The target is a DUF306 domain-containing protein from the Erythrobacter/Porphyrobacter group.

Target sequence: MSAIAGAALLAACTTTPDMAEPLAGTSWRLLEMQSMDDAQGTTRADNPDRYTITFAEDGTAYMKLDCNRGRSSYETASTGAKQGSLQFGNIASTMAMCPPDSLSEKLGQQLGFVRSYVMRDGRLNMALMADGGILVWEPTEAE

Starting binder sequence: SEEEIEKLYELLKEIFKKLLEKYGDFEKAKEVMEKIKKEGLKDNPALGDELVFKVFRYFKERQ

Folding the sequences together gives this model.
């Protein structure tokens, strides 16, 4: 069972490390938050443009968190084509009271737990630590 | 390729299904699957993170 592990299959697909910075210069808007929580299986952004992230080439991420704006350093290390580790530093954010239905606080907290990313099928998927979930993003224009 | 990724996802679902059958305990099956991910997907750890989470969610929803 473990011997058929995808090592042989994956070696054919993604063997070369990519030293490029595939996130730098890109901007994304949030489509959904996926979790295993029984109360929330998938939370879709009612308006994706309320929740964006832009990865600047200088290593700074700029975030729209609904009524709040945030910024953080970000660090990546490629582990294959269009995938790698991803960590944000401390997020400095404004602290306005967004509407009660806003994802601002939850998204801000979850961004602190991001550990990796995969870009595929026109989307950016960010995995959280400890089976915390996946953030799913699509391309947008920088603001 | 996306076709290869879809085939890998289906394989991981089959593996986890058998782990669930063997152990009868979701959390134990997850522990074993995490070890399989670390060893079998070590060259693509980010993809492994995404796909294995989706496998866990797939079976959790059907409990």
């Amino acid at each position: 069972m473990s011997a058929i592990a995808g090592a042989a299959l994956l070696a054919a697909c993604t063997t070369t490390p990519d030293m490029a910075e595939p996130l730098a210069g890109t901007s994304w808007r949030l489509l959904e938050m996926q979790s295993m929580d029984d109360a929330q299986g998938t939370t879709r952004a009612d308006n994706p443009d309320r929740y964006t992230i832009t990865f600047a080439e200088d290593g700074t991420a700029y975030m729209k968190l609904d009524c709040n704006r945030g910024r953080s350093s970000y660090e990546t290390a490629s582990t294959g084509a269009k995938q790698g580790s991803l960590q944000f530093g401390n997020i400095a954010s404004t602290m306005a009271m967004c509407p009660p239905d806003s994802l601002s606080e939850k998204l801000g907290q979850q961004l602190g737990f991001v550990r990796s990313y995969v870009m595929r099928d026109g989307r950016l998927n960010m995995a959280l630590m400890a089976d915390g979930g996946i953030l799913v993003w699509e391309p947008t224009e920088a603001e | 390729s996306e076709e290869e990724i879809e085939k890998l996802y289906e394989l991981l679902k089959e593996i986890f299904k058998k782990l669930l059958e063997k152990y009868g305990d979701f959390e134990k099956a997850k522990e074993v699957m995490e070890k399989i991910k670390k060893e079998g997907l070590k060259d693509n750890p980010a993809l492994g993170d995404e796909l294995v989470f989706k496998v866990f969610r797939y079976f959790k929803e059907r409990q």

All complexes described here are modelled, and the binding outcomes drawn from them are predictions, not measurements.

The first step mutates binder Glu34 to Gln and Arg57 to Phe. Glu34 has no stable partner, while Arg57 rests on the target's Gln34 and hydrogen bonds to its Ser35, Gly41 and Thr42. Predicted affinity increases, and this design becomes the running best. Binder Gln34 hydrogen bonds to target Asp131, and Phe57 lies against target Ser35, Met36 and Gly41, where covering the methionine may be worth more than exposed hydrogen bonds.

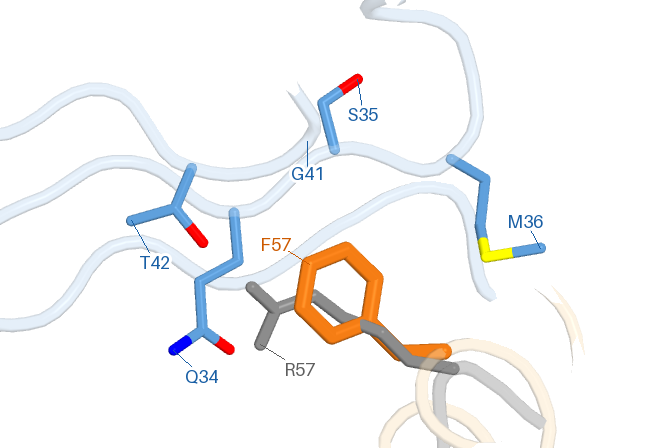
Arg57 to Phe near target Ser35, Met36 and Gly41, with the old side chain gray, the new one orange and target residues blue. These views use one predicted model apiece and draw its polar contacts as dashes; some don't hold up in repeat predictions, and the text doesn't count them.

Next, Val52 to Tyr accompanies Phe53 to Gln. Val52 grazes target Asp131, whereas Phe53 sits among target Gln34, Met36, Gly132, Gly133 and Ile134. The variant ranks far worse and is dropped. It has no reliable binding pose, plausibly because glutamine cannot replace the ring's nonpolar packing, although the bulkier tyrosine may also interfere.

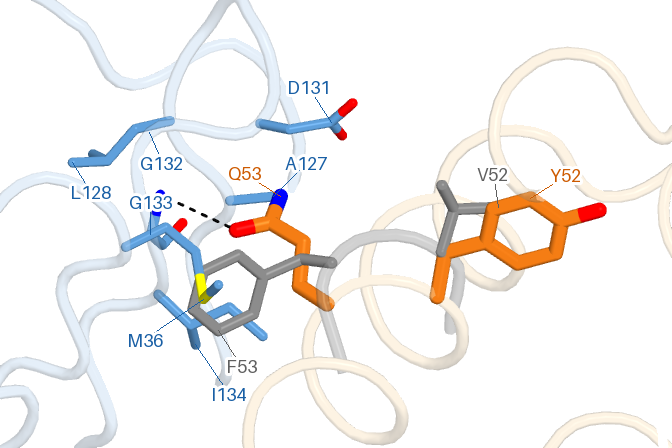
Phe53 to Gln and Val52 to Tyr near target Met36, Asp131 and Ile134.

Ala46 to Asp and Phe57 to Arg alter residues touching target Gly84 and the target's Met36 patch, respectively. Binding is predicted to weaken greatly, and neither is kept. The binder's placement becomes uncertain; a carboxylate may fit poorly where a methyl group meets the target backbone.

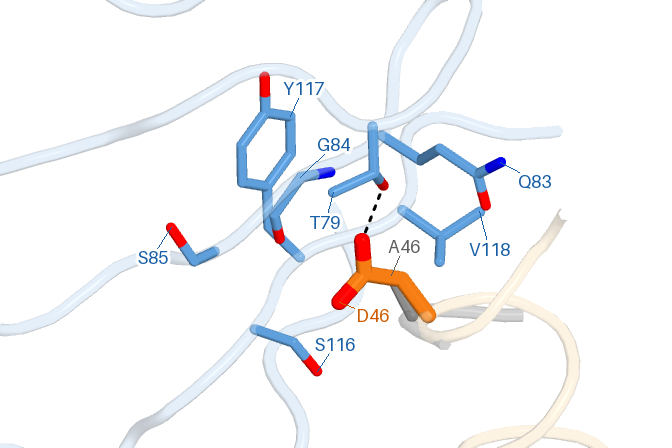
Ala46 to Asp near target Gln83 and Gly84.

Another step combines Ala46 to Gly, beside target Gly84, with Lys54 to Tyr, replacing a lysine that lies on target Ile134 near the like-charged Arg120. It ranks worse than the running best. Gly46 and Tyr54 hydrogen bond to target Gln83 and Gln34, respectively, but salt bridges to target Arg120 and Asp131 disappear. Glycine may also loosen the binder's third helix.

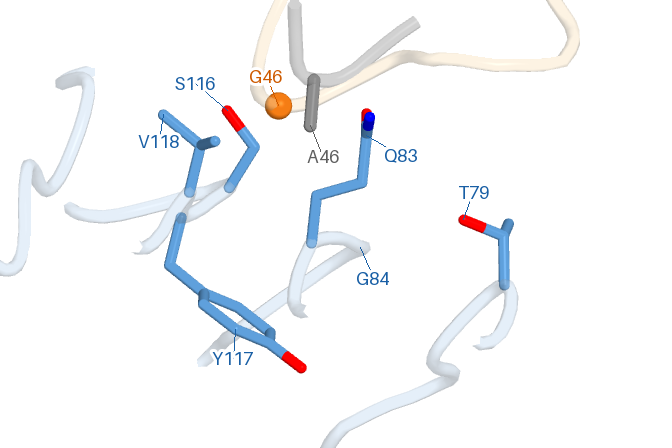
Ala46 to Gly near target Gln83 and Gly84.

Glu2 to Gln and Glu50 to Gln neutralize two salt-bridge partners of target Arg120, with Glu50 also touching target Ile134. Predicted affinity decreases sharply, so the running best stands. No dependable pose emerges, leaving it unclear whether the lost charges are responsible.

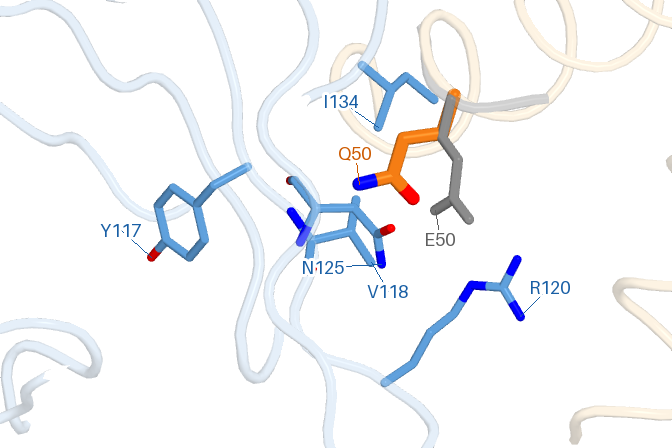
Glu50 to Gln, overlaid on the earlier pose, near target Arg120 and Ile134.

Ala46 to Gln, facing target Gly84, is paired with Asp49 to Lys. Asp49 hydrogen bonds to target Ser116 and lies near the like-charged target Asp131. This design is predicted to bind far more weakly and is set aside. It cannot be placed reliably, perhaps because the longer side chains crowd the interface.

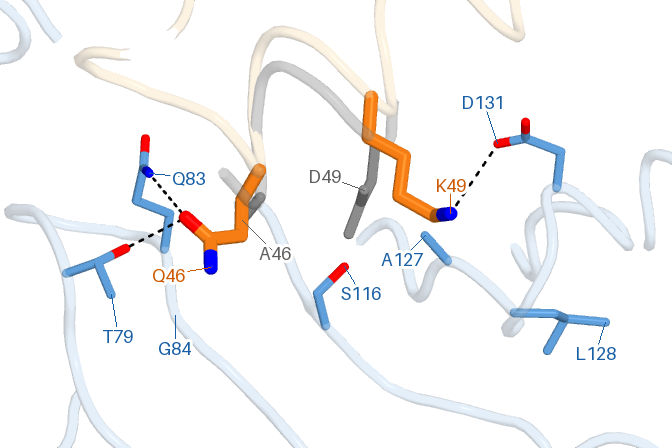
Ala46 to Gln and Asp49 to Lys near target Gly84, Ser116 and Asp131.

Binder Gln34 to Phe replaces a hydrogen-bond partner of target Asp131, while Lys54 to Arg changes the residue on target Ile134. The pair ranks worse and is not retained. Phe34 now rests against the aspartate, probably a poor match for a nonpolar ring. Arg54 hydrogen bonds to target Gln34 and Asn125 but remains near the positive Arg120.

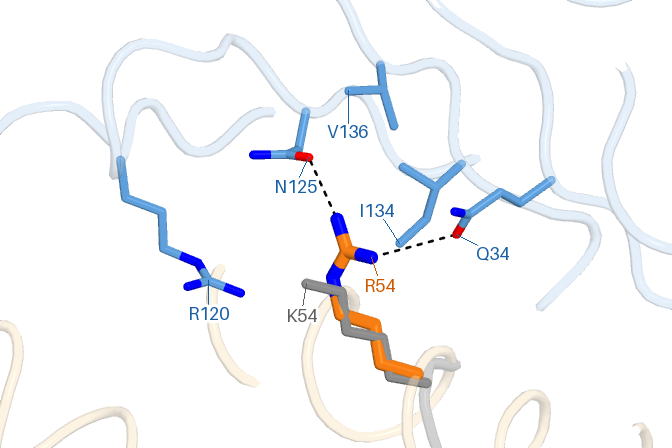
Lys54 to Arg near target Gln34, Arg120 and Asn125.

Asn44 to Glu changes a binder loop residue that brushes target Gln83, and Phe56 to Leu replaces a ring against target Met36 and Asp131. The mutations are predicted to weaken binding greatly and are discarded. With no trustworthy pose, reduced coverage of the methionine is only a possible cause.

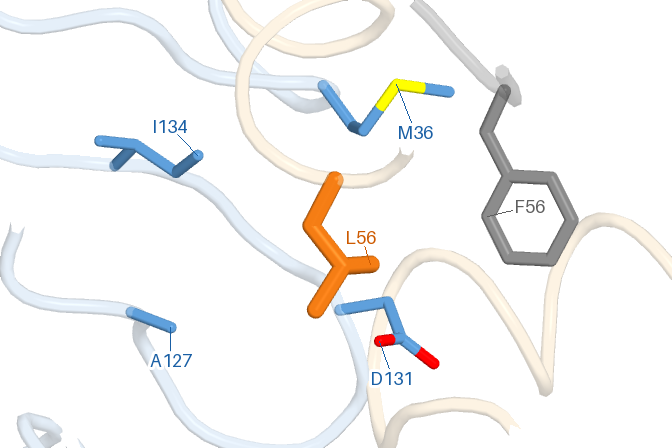
Phe56 to Leu, overlaid on the earlier pose, near target Met36 and Asp131.

In the binder's first helix, Glu2 to Leu comes with Ile5 to Thr. Glu2 pairs with target Arg120 but sits near the negative Asp121, and Ile5 leans on the same arginine. The design ranks better and becomes the running best. Leu2 only skims target Asp121, Thr5 retains the arginine contact, and binder Glu50 gains contacts with target Val118 and Asn125. Relief of charge repulsion may contribute.

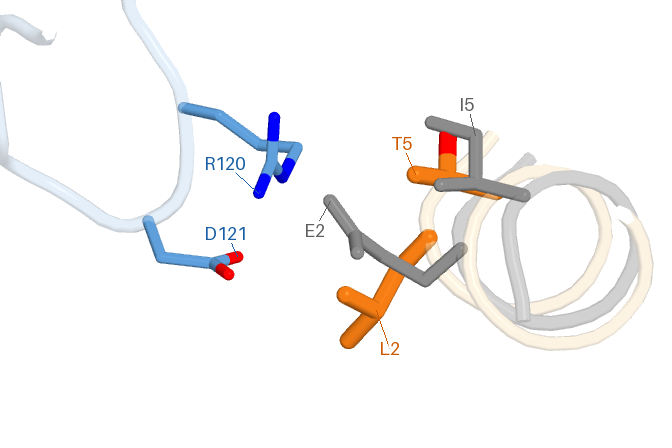
Glu2 to Leu and Ile5 to Thr near target Arg120 and Asp121.

Ala46 to Gln returns alongside Phe53 to His, altering the contact with target Gly84 and the ring between target Met36 and Ile134. Predicted affinity decreases steeply, and both are rejected. The pose is unresolved; extra bulk at position 46 or a more polar ring at 53 could be responsible.

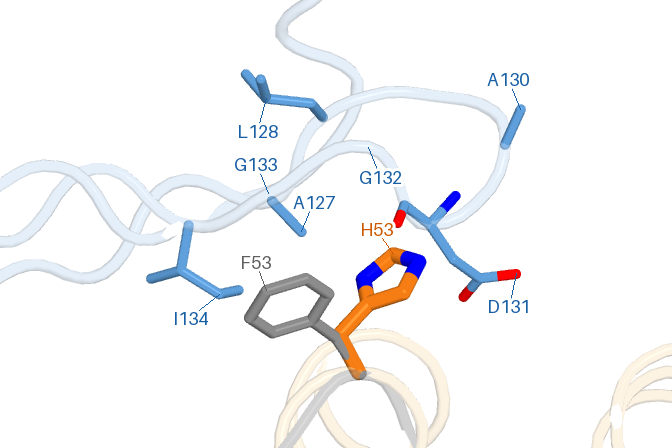
Phe53 to His, overlaid on the earlier pose, near target Asp131, Gly133 and Ile134.

The next mutations are Glu50 to Tyr and Glu61 to Gln. Glu50 forms a salt bridge with target Arg120 and contacts its Val118, Asn125 and Ile134, while Glu61 scarcely reaches target Thr42. The variant is predicted to bind far more tightly and takes over as the running best. Tyr50 spreads across target Val118, Arg120, Asn125 and Ile134, and Gln61 has no lasting contact. Although the two are not tested separately, this suggests that aromatic packing, which the earlier Gln50 cannot supply, suits the site better than charge.

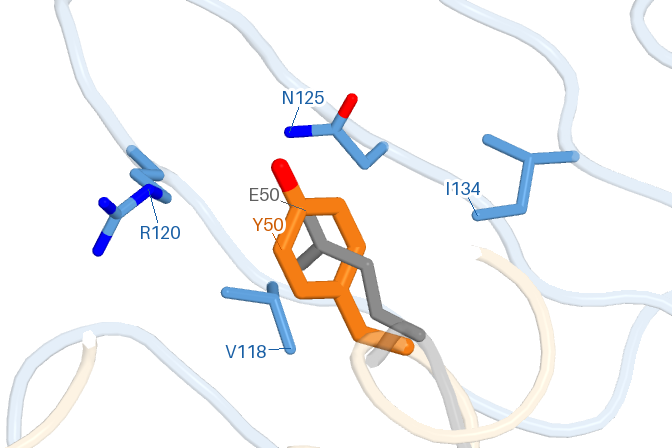
Glu50 to Tyr near target Val118, Arg120, Asn125 and Ile134.

Lys37 to Arg modifies a salt bridge to target Asp131, and Lys54 to Glu reverses the charge of a residue that hydrogen bonds to target Gln34 and lies along Ile134. The result ranks worse, so both lysines stay. Arg37 preserves the bridge, but Glu54 hardly reaches either partner, perhaps being too short, and Tyr50 loses target Ile134.

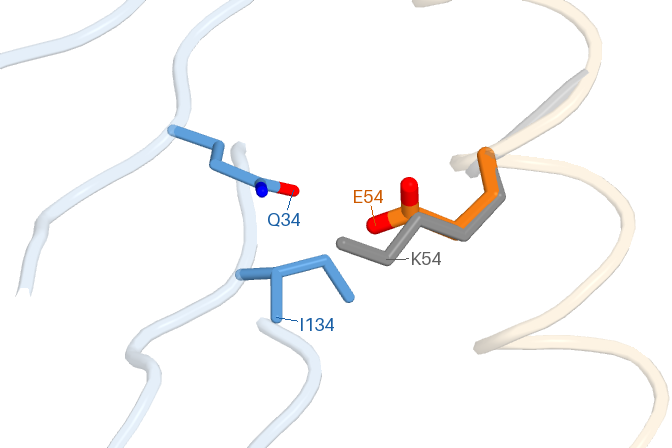
Lys54 to Glu near target Gln34 and Ile134, with the old binder overlaid on the new pose.

Ala46 to Lys and Lys54 to Leu change the residues facing target Gln83 and Gly84, and target Gln34 and Ile134, respectively. Binding is predicted to be much weaker than for the running best. No convincing pose forms; lysine may be too large for the alanine's site, and leucine cannot supply the side-chain hydrogen bond.

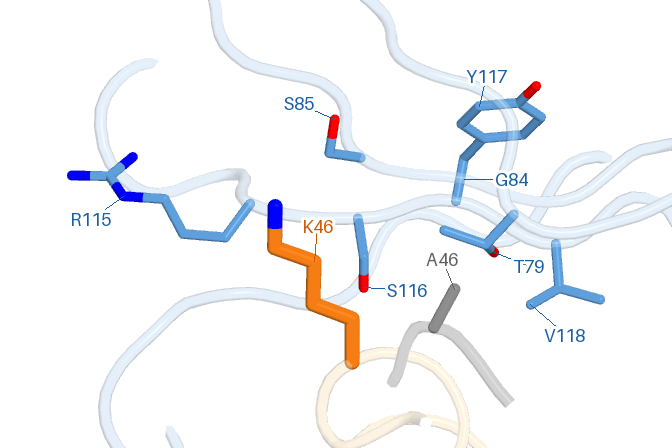
Ala46 to Lys near target Gly84, Ser85 and Ser116.

Glu6 to Asp shortens a salt-bridge partner of target Arg120, while Asp49 to Phe replaces the hydrogen-bond partner of target Ser116. This step ranks far worse and is abandoned. Asp6 keeps the bridge and Phe49 meets target Arg115, but Thr5 leaves target Arg120. Losing the serine hydrogen bond is a plausible cost.

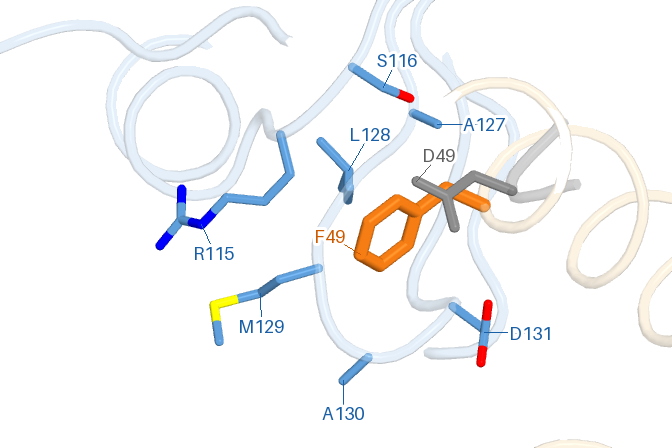
Asp49 to Phe near target Arg115, Ser116 and Asp131.

Glu6 to Arg reverses the charge facing target Arg120, together with Phe53 to His in the target's Met36 and Ile134 patch. A large decrease in predicted affinity leaves the running best unchanged. Arg6 finds no steady partner, and His53 keeps target Gly133 and Ile134 but loses Gln34 and Met36. Both losses probably matter.

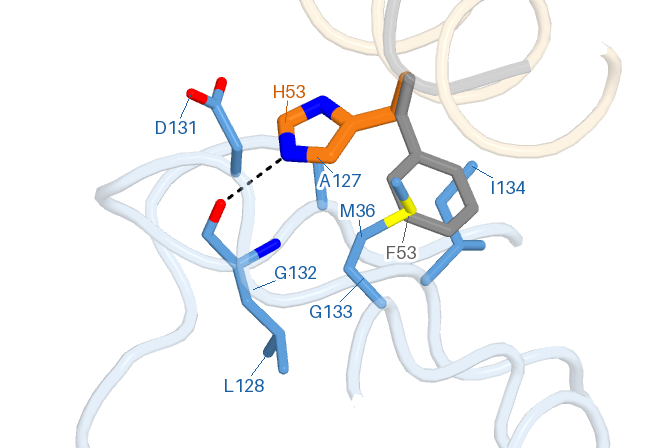
Phe53 to His near target Met36, Gly133 and Ile134.

Leu47 to Ile is combined with Phe57 to Arg. Leu47 lightly touches target Gln83 and Val118, and Phe57 covers target Gln34, Met36 and Gly41. The pair is predicted to weaken binding and is not carried forward. Ile47 packs more closely, and Arg57 hydrogen bonds to target Gly41 and Thr42. However, target Met36 loses contact with binder positions 57 and 26, again suggesting that covering it matters.

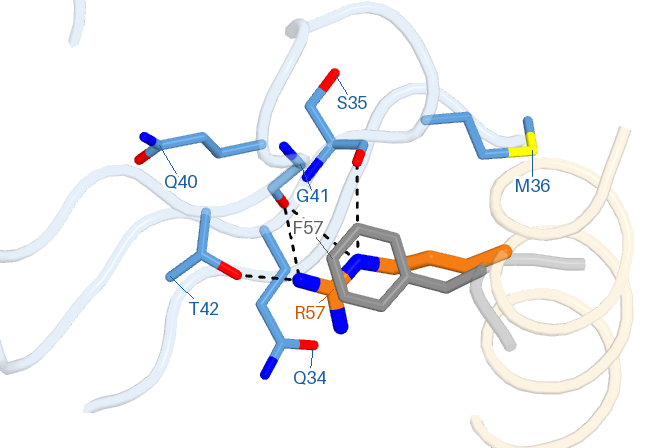
Phe57 to Arg near target Met36, Gly41 and Thr42.

Leu47 to His, at the edge of target Gln83 and Val118, accompanies Lys54 to Gly, which removes the side chain reaching target Gln34 and Ile134. The design ranks far worse and is dropped. Its binding mode is uncertain, but glycine may both forfeit those contacts and destabilize the helix.

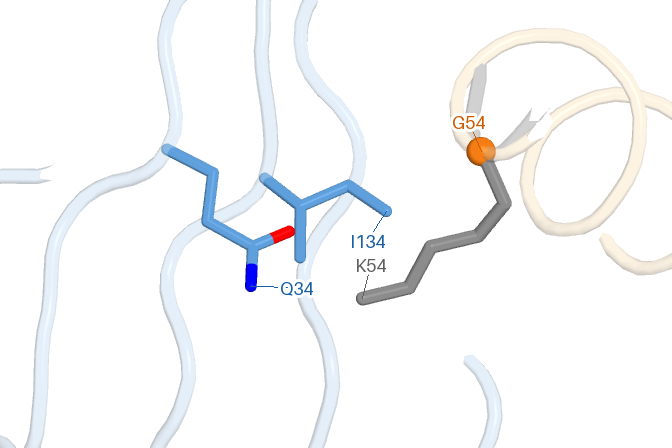
Lys54 to Gly, overlaid on the earlier pose, near target Gln34 and Ile134.

Ala46 to Trp enlarges the residue against target Gln83 and Gly84, and Asp49 to Asn neutralizes the partner of target Ser116. Predicted affinity decreases greatly, so neither is adopted. Trp46 lies on target Gly84, Ser85 and Ser116, Asn49 makes no stable contact, and binder Lys37 loses its bridge to target Asp131. The bulky indole may displace the helix.

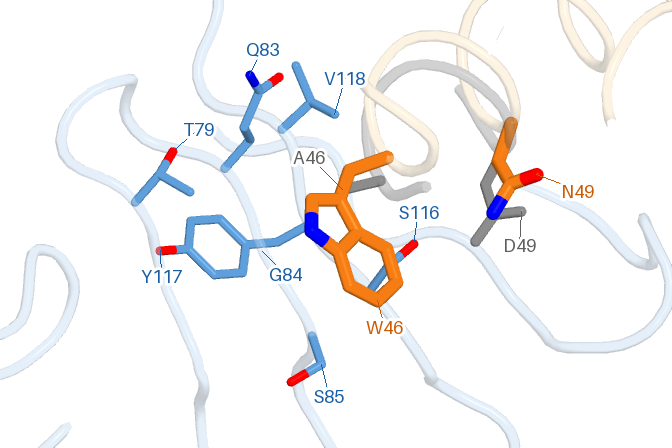
Ala46 to Trp and Asp49 to Asn near target Gly84, Ser85 and Ser116.

The best design overall carries Glu2 to Leu, Ile5 to Thr, Glu34 to Gln, Glu50 to Tyr, Arg57 to Phe and Glu61 to Gln. It ranks far better than the start, and its interface is modelled with confidence.

Final binder sequence: SLEETEKLYELLKEIFKKLLEKYGDFEKAKEVMQKIKKEGLKDNPALGDYLVFKVFFYFKQRQ

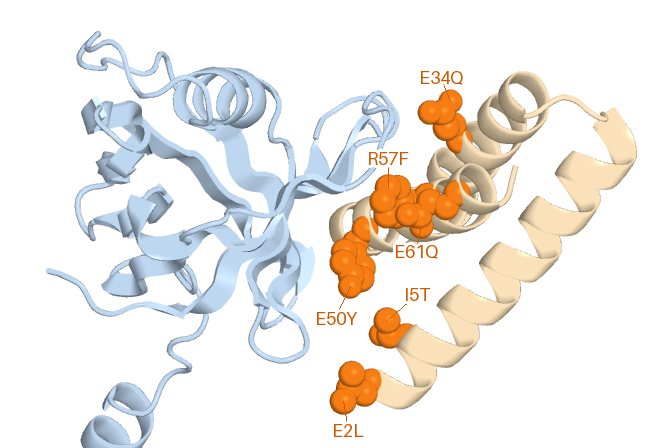
The final complex, with the target pale blue, the binder pale orange and side chains that differ from the start as orange spheres.

The predictions favor a binder whose third helix presents an aromatic face: Tyr50 across target Val118, Arg120, Asn125 and Ile134, Phe53 between target Met36 and Ile134, and Phe56 and Phe57 around that methionine. Beside these they favor a small alanine at 46 against target Gly84, Asp49 bonded to target Ser116, and Lys54 reaching target Gln34 and Ile134. At the rim, binder Glu6 pairs with target Arg120, while binder Gln34 and Lys37 engage target Asp131.

Because every step changes two residues, these individual preferences are inferences. With that caution, the predictions argue against larger side chains at binder position 46, glycine in the third helix, polar replacements for Phe53 or Phe57, and giving up Asp49 or Lys54.